The target was a carbohydrate-binding family 25 protein from Syntrophomonadaceae, possibly a single domain of it.

Target sequence: MASEIRMQGGVVASPYPVNTGENLKIIYNGLLAQSGADRVFLHMGYGPSTHWASIHDQEMMRTDRGFETTLKVERPDRINFCFKDSANNWDNNNGMNWSV

Starting minibinder sequence: QQQQQQQNAQQYQAFFQYFMQLFRRLLRKYRGRISGRELRRKFMRLARRNARGMSKRERRRMFRQMLRNFKYYYRRYLRRRRRQ

Modelled complex:
């Protein structure tokens, strides 16, 4: 059954679990979106939550649910991520970030 | 490489929440009653009062970011108001 994970701070990811080679959709409607940002960027990396590898930034699309983007999962590792606006503000989930 | 990633991601959420609290308070008090430039002056005065106890370097960094945030989020506020 296709499923999603709803995480604190306004984040939804699907599918969960996600397999290497699949597309992962991330929906964000947290602090930056609720504050009125017009552009939000996903900041993500693979590996341990304390040491991200292959860092990638990707602008997200505004939708009725906040901001959304899709990425292809390239590695079987944990995916860590957070968000930023156009004014150098970050939403990193109070330092915890998010992982799937 | 990993250390740089963590430094960039961690820094600023508490600061942003503080900015938004001040910004929303001033908007509620003065919405539409004074110019954006005057509102910015009032915002920065309150920010200076709340920065007592910080080093000079910390204050300068904070004030630069707060001005950037004001410019960006005030423009967003005006767009929402126009939409009504």
């Amino acid at each position: 059954m296709a499923s999603e994970i709803r995480m604190q701070g306004g984040v939804v990811a699907s599918p969960y679990p996600v397999n290497t080679g699949e597309n992962l959709k991330i929906i964000y409607n947290g602090l930056l979106a609720q504050s009125g940002a017009d552009r939000v960027f996903l900041h993500m990396g693979y590996g341990p939550s304390t040491h991200w590898a292959s860092i990638h930034d990707q602008e997200m699309m505004r939708t009725d649910r906040g901001f959304e983007t899709t990425l292809k999962v390239e590695r079987p590792d944990r995916i860590n991520f957070c968000f930023k606006d156009s004014a150098n503000n970050w939403d990193n989930n109070n330092g915890m970030n998010w992982s799937v | 490489q990993q250390q740089q990633q963590q430094q960039n991601a961690q820094q600023y959420q508490a600061f942003f929440q503080y900015f938004m609290q001040l910004f929303r308070r001033l908007l509620r008090k003065y919405r539409g009653r004074i110019s954006g430039r005057e509102l910015r002056r009032k915002f920065m005065r309150l920010a200076r009062r709340n920065a007592r106890g910080m080093s000079k370097r910390e204050r300068r960094r904070m004030f630069r970011q707060m001005l950037r945030n004001f410019k960006y989020y005030y423009r967003r506020y005006l767009r929402r108001r126009r939409r009504q």

All structures and binding effects described here were computed, and only experiments could confirm them.

The first mutant changed F to L at position 16 and R to N at position 76, and was predicted to bind more weakly than the starting design, which served as the reference. In the binder's first helix, F16 had rested against target residues L31, L32, S35 and N89. In its third helix, R76 had formed a salt bridge with the target's D38 and a hydrogen bond to the backbone of G36. The mutant could not be placed reliably on the target, and neither mutation could be singled out.

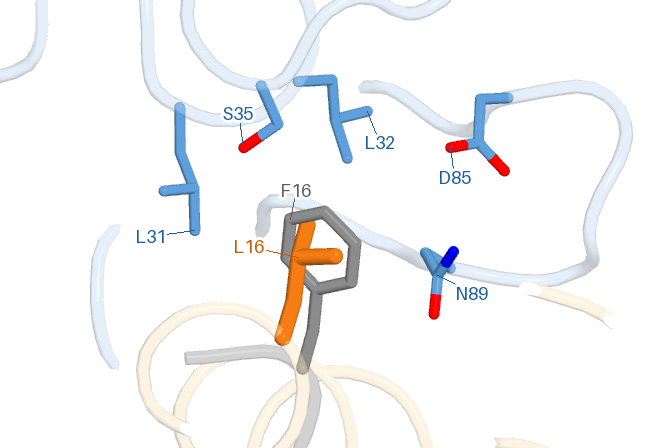
F to L at binder position 16 near target residues L31, L32, S35 and N89, with the old side chain gray, the new one orange and the target's residues blue. In every panel, a dashed line is a polar contact in that particular model; the text goes by what most predictions agree on, which may be fewer bonds.

Changing A to E at position 9 and Q to E at position 10 gave a much poorer predicted binder. Both sites lay in the first helix and had only grazed the target, A9 at W90 and N92, and Q10 at N92. No dependable binding arrangement emerged. Neighboring carboxylates may have been costly to shield from water here, with no positive partner among those target residues.

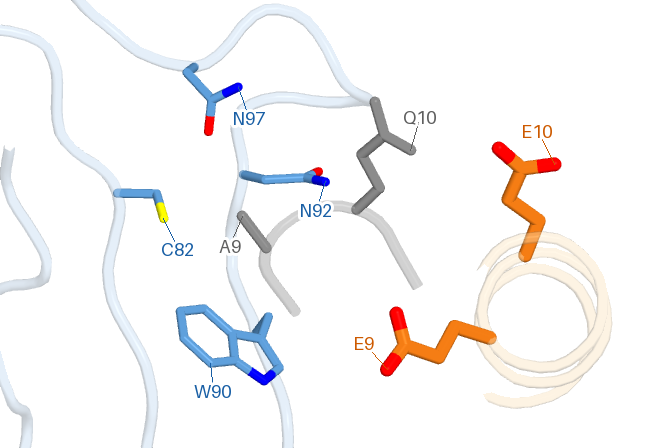
A to E at position 9 and Q to E at position 10, overlaid on the reference pose near target W90 and N92.

With Q to P at position 5 and Q to F at position 65, the binder was predicted to bind far more weakly. Q5 had merely brushed the target's H43 and W52, whereas Q65, in the third helix, had hydrogen-bonded to its N89 and the backbone of A87. The mutant's placement was uncertain. Proline can disrupt a helix and phenylalanine lacks an amide's hydrogen-bonding groups, so either could have been responsible.

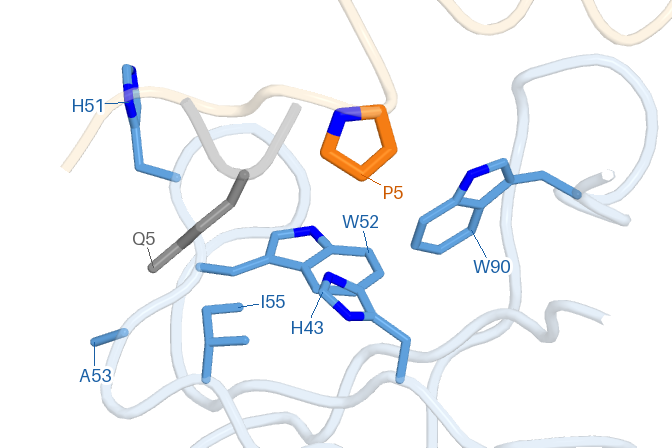
Q to P at position 5, overlaid on the reference pose near target H43, H51, W52 and W90.

A mutant with Y to Q at position 12 was predicted to bind more tightly. The tyrosine, in the first helix, had made no lasting contact with the target. Glutamine both lay against the target's W90 and hydrogen-bonded to it, although the binder's Y72 lost its packing on target S86. The flexible amide probably suited a tryptophan, which offers a flat face as well as polar groups. This mutant became the reference.

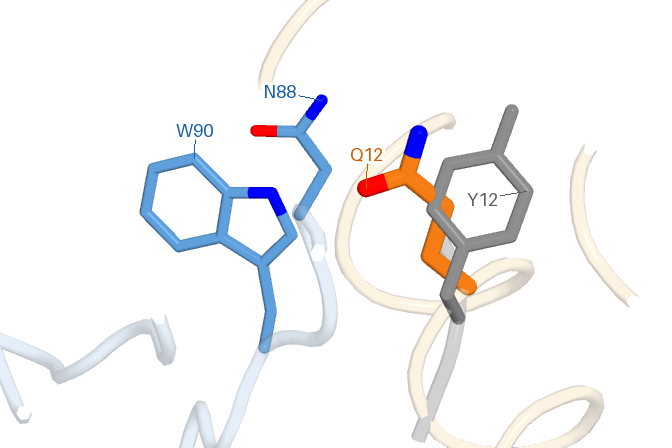
Y to Q at position 12, beside target N88 and W90.

Replacing R with E at position 80 made a poorer predicted binder. Near the end of the third helix, R80 had lightly touched the target's S35 and G36, and glutamate kept no regular contact. Elsewhere, the binder's Y72 regained target S86 and its R79 formed a salt bridge with D38, so the contacts did not readily explain the decline. Negative charge may have been unwelcome in the region around the target's acidic D38.

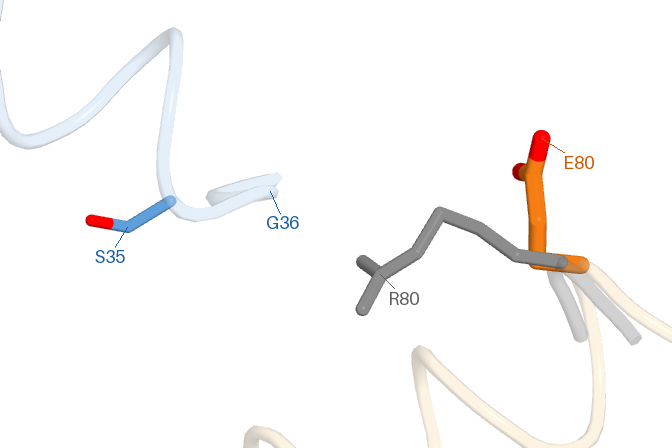
R to E at position 80, near target S35 and G36.

The next mutant combined Q to I at position 12 with M to T at position 20, and was predicted to bind much more weakly. No convincing complex was obtained. Isoleucine could not supply the hydrogen bond that Q12 had made to the target's W90, and threonine had less reach than M20, which had leaned on target S35. Both new residues also branch close to the backbone, which might have destabilized the first helix.

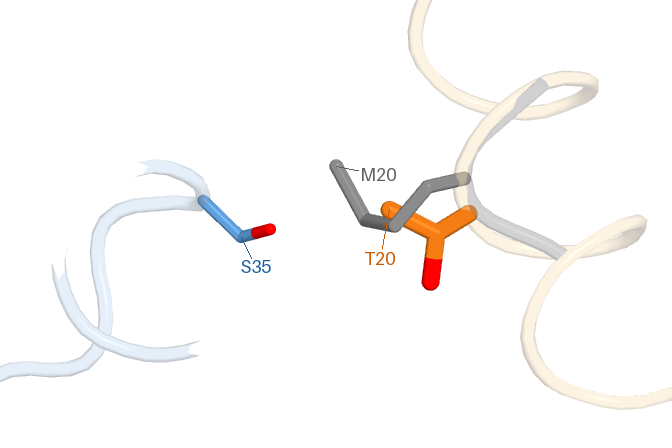
M to T at position 20, overlaid on the reference pose beside target S35.

Mutating F to W at position 16 and R to L at position 24 produced a far poorer predicted binder, with no well-defined position on the target. The larger tryptophan may have crowded the site that phenylalanine filled among the target's L31, L32, S35 and N89. R24 had only skimmed target Q34 and S35, but trading it for a nonpolar residue could also have mattered.

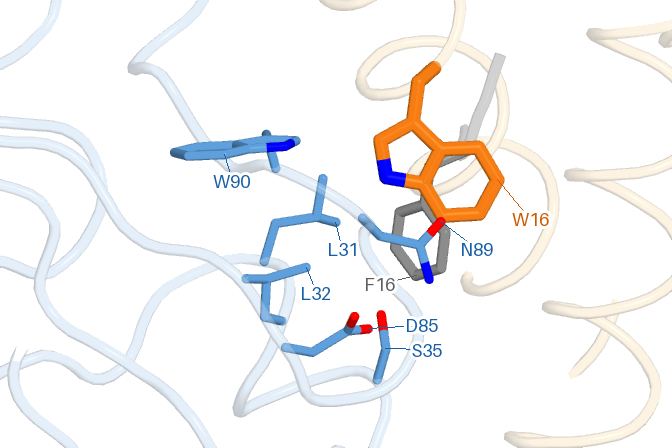
F to W at position 16, among target L31, L32, S35, N89 and W90.

The binder carrying Q to P at position 2 and Q to T at position 6 was predicted to bind more tightly. At the start of the first helix, Q2 had contacted the target's H51 and W52 and hydrogen-bonded to the W52 backbone. Proline kept only the packing on W52, and T6 gave up the faint contacts of Q6. The binder's Y72 recovered target S86, while Q12 stopped packing on W90. These contacts did not account for the gain, though proline is often comfortable at a helix's beginning. Both mutations passed into the new reference.

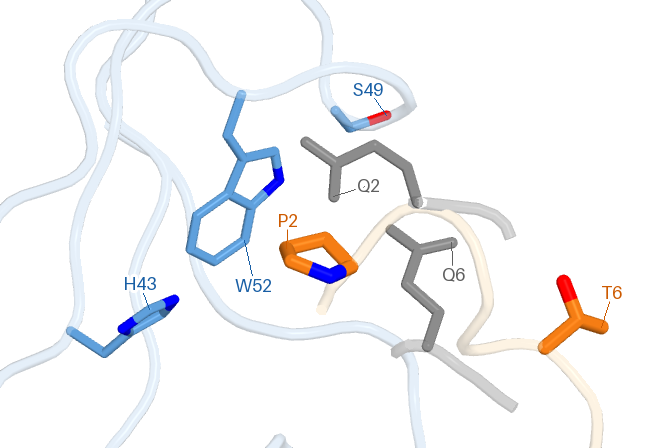
Q to P at position 2 and Q to T at position 6 near target H43, S49 and W52, with the old binder overlaid on the new pose.

Pairing M to A at position 20 with N to R at position 69 gave a mutant predicted to bind far more weakly, and its placement was unresolved. Alanine removed most of the side chain that had met the target's S35. In the third helix, a long, charged arginine replaced the compact amide that had hydrogen-bonded to target N89. Either change could have upset the fit.

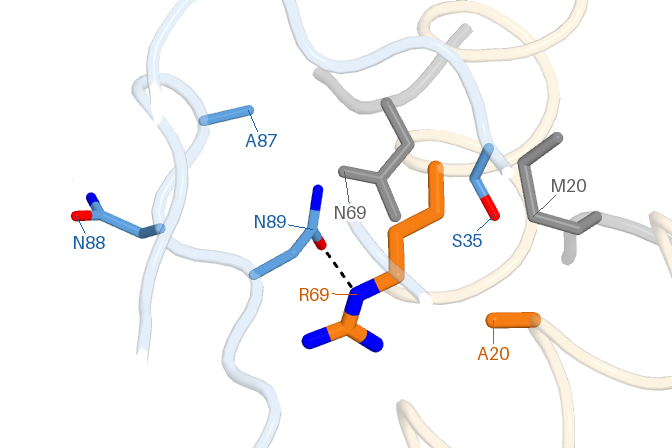
N to R at position 69 and M to A at position 20, with target S35, A87, N88 and N89.

A mutant with Q to P at position 3 and M to A at position 20 was a much poorer predicted binder. Q3 had scarcely reached the target's T50, whereas P3 settled against its C82 and W90. A20 kept only a trace of methionine's contact with target S35. The binder's Y72 exchanged packing on target S86 for a hydrogen bond, and its Q65 and R68 both lost hold of A87. The new proline contacts apparently did not offset these losses, though the blame could not be divided between the mutations.

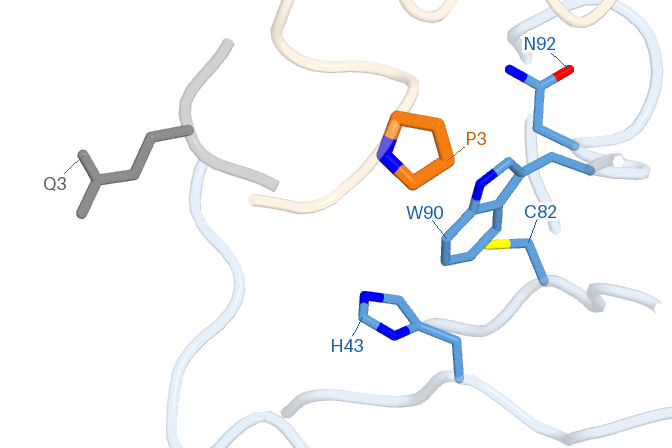
Q to P at position 3 near target C82, W90 and N92, with the old binder overlaid on the new pose.

On its own, N to R at position 69 was predicted to make the binder bind much more weakly. Where asparagine had hydrogen-bonded to the target's N89, the arginine mutant yielded no trustworthy complex. This mutation was therefore sufficient for a large predicted loss. Arginine can also donate hydrogen bonds, so its length or charge was the likelier difficulty.

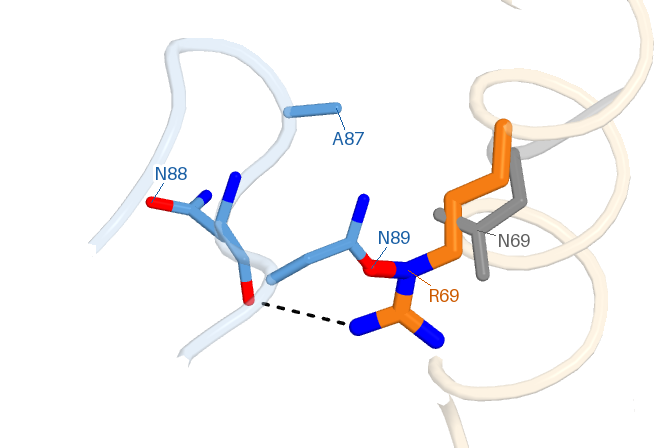
N to R at position 69, beside target A87, N88 and N89.

The single mutation F to L at position 16 gave a far poorer predicted binder, which could not be positioned with any certainty. Leucine remained hydrophobic, but presumably lacked the broad, flat surface with which phenylalanine had covered the target's L31, L32, S35 and N89. Ring size and shape seemed to matter here, beyond simple hydrophobicity.

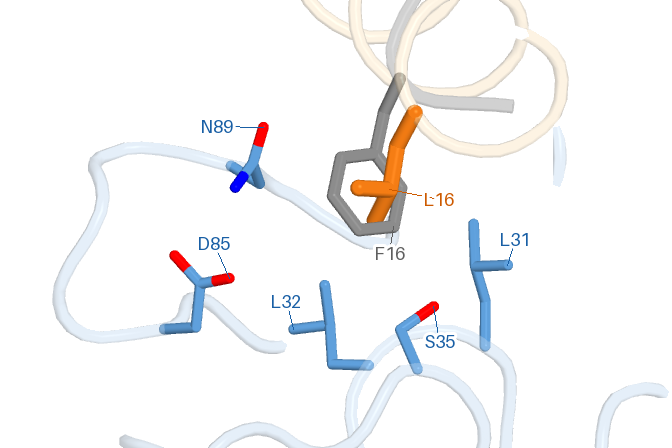
F to L at position 16, among target L31, L32, S35, D85 and N89.

Combining Q to P at position 3 with Q to F at position 65 yielded a mutant predicted to bind far more weakly, again without a reliable arrangement. Q3 had made only glancing contact with the target's T50, but Q65 had hydrogen-bonded to its A87 backbone and N89. A nonpolar ring plausibly suited that polar site badly. However, F65 had both times been accompanied by a new proline, so its own effect remained unknown.

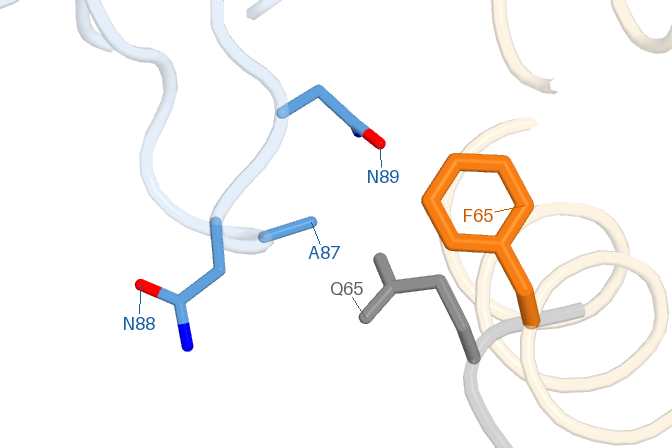
Q to F at position 65, beside target A87, N88 and N89.

With A to S at position 9 and R to N at position 76, the mutant was a better predicted binder. S9 stayed at the margin, just reaching the target's N92. N76 preserved arginine's hydrogen bond to the target's G36 backbone and its packing on D38. It gave up the salt bridge, but also removed a positive charge close to the target's R62. The binder's R75 took over the pairing with D38, and Y72 gained packing on target D85 and a hydrogen bond to the R39 backbone. Reduced repulsion may have helped, although serine's share was not separated. This mutant became the reference.

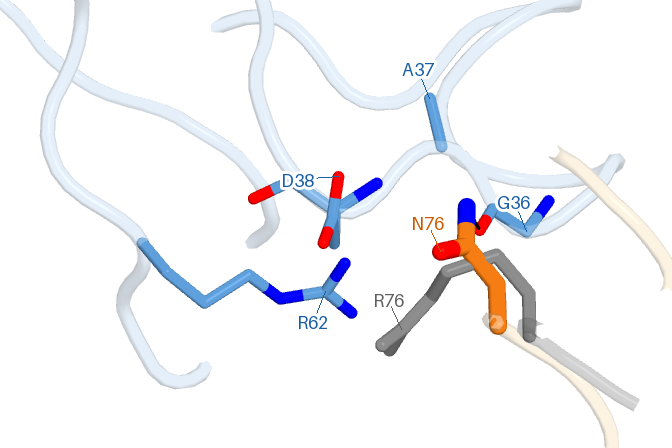
R to N at position 76, with target G36, A37, D38 and R62.

Changing Q to E at position 3 left predicted binding essentially unchanged. Glutamine had hovered at the edge of the target's W52 and N97, and the similarly sized glutamate packed against W52. This peripheral site seemed to tolerate the charge without profiting from the closer contact, and the reference was kept.

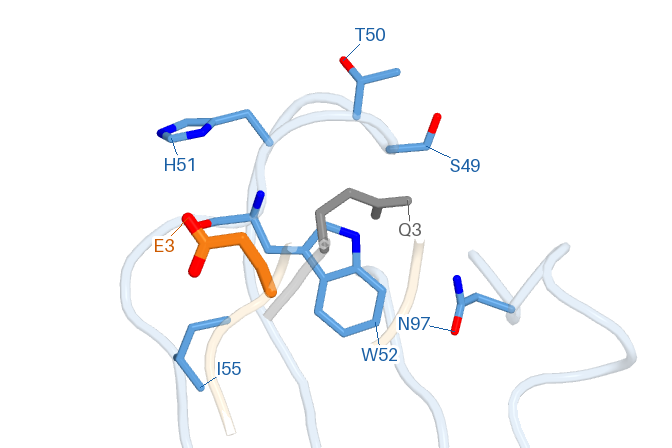
Q to E at position 3, near target T50, H51, W52 and N97.

A mutant with S to Q at position 9 and N to R at position 69 was predicted to bind much more weakly. Q9 reached the target's W90 and made a backbone hydrogen bond with N92, while R69 both hydrogen-bonded to and lay against target N89. However, the binder shifted. Its Y72 gained a hydrogen bond to target S86, but Q13 lost its packing on L31 and its hydrogen bonds to N94 and the N92 backbone. Given its earlier effect alone, R69 probably fitted only at the expense of the wider interface.

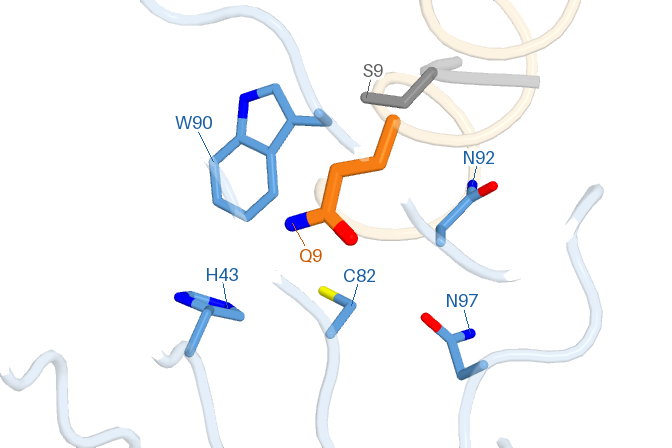
S to Q at position 9, near target C82, W90, N92 and N97.

The best design was thus the reference carrying P2, T6, S9, Q12 and N76, a far better predicted binder than the starting design, with a confidently modelled interface.

Final sequence: QPQQQTQNSQQQQAFFQYFMQLFRRLLRKYRGRISGRELRRKFMRLARRNARGMSKRERRRMFRQMLRNFKYYYRNYLRRRRRQ

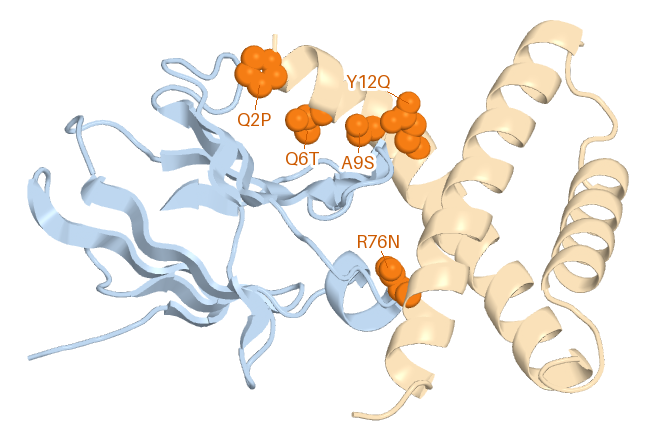
The final complex, with the target pale blue, the binder pale orange and side chains that differ from the start shown as orange spheres.

Overall, the predictions favored a binder that held this target with its first and third helices. In the first, they favored phenylalanine at 16 against the target's L31, L32, S35 and N89, flanked by Q17 on L31 and the long M20 on S35. The amide of Q13 supplied hydrogen bonds to target N92 and N94. Glutamine was preferred to tyrosine at 12, although its W90 contact did not persist in the final model.

In the third helix, the favored designs kept amides at 65 and 69 for the target's A87 backbone and N89. Y72 and Y73, never varied, spread their rings over target residues 35 to 38 and 85 to 87 and hydrogen-bonded to D38 and D85. A neutral asparagine served at 76, near the target's R62, while the binder's R75 and R79 paired with D38.

The predictions argued most directly against leucine at 16, arginine at 69 and glutamate at 80. Tryptophan at 16, shorter residues at 20, phenylalanine at 65, proline at 3 or 5, and glutamates at 9 and 10 were disfavored only in combinations. New local contacts were not enough when established ones were lost elsewhere.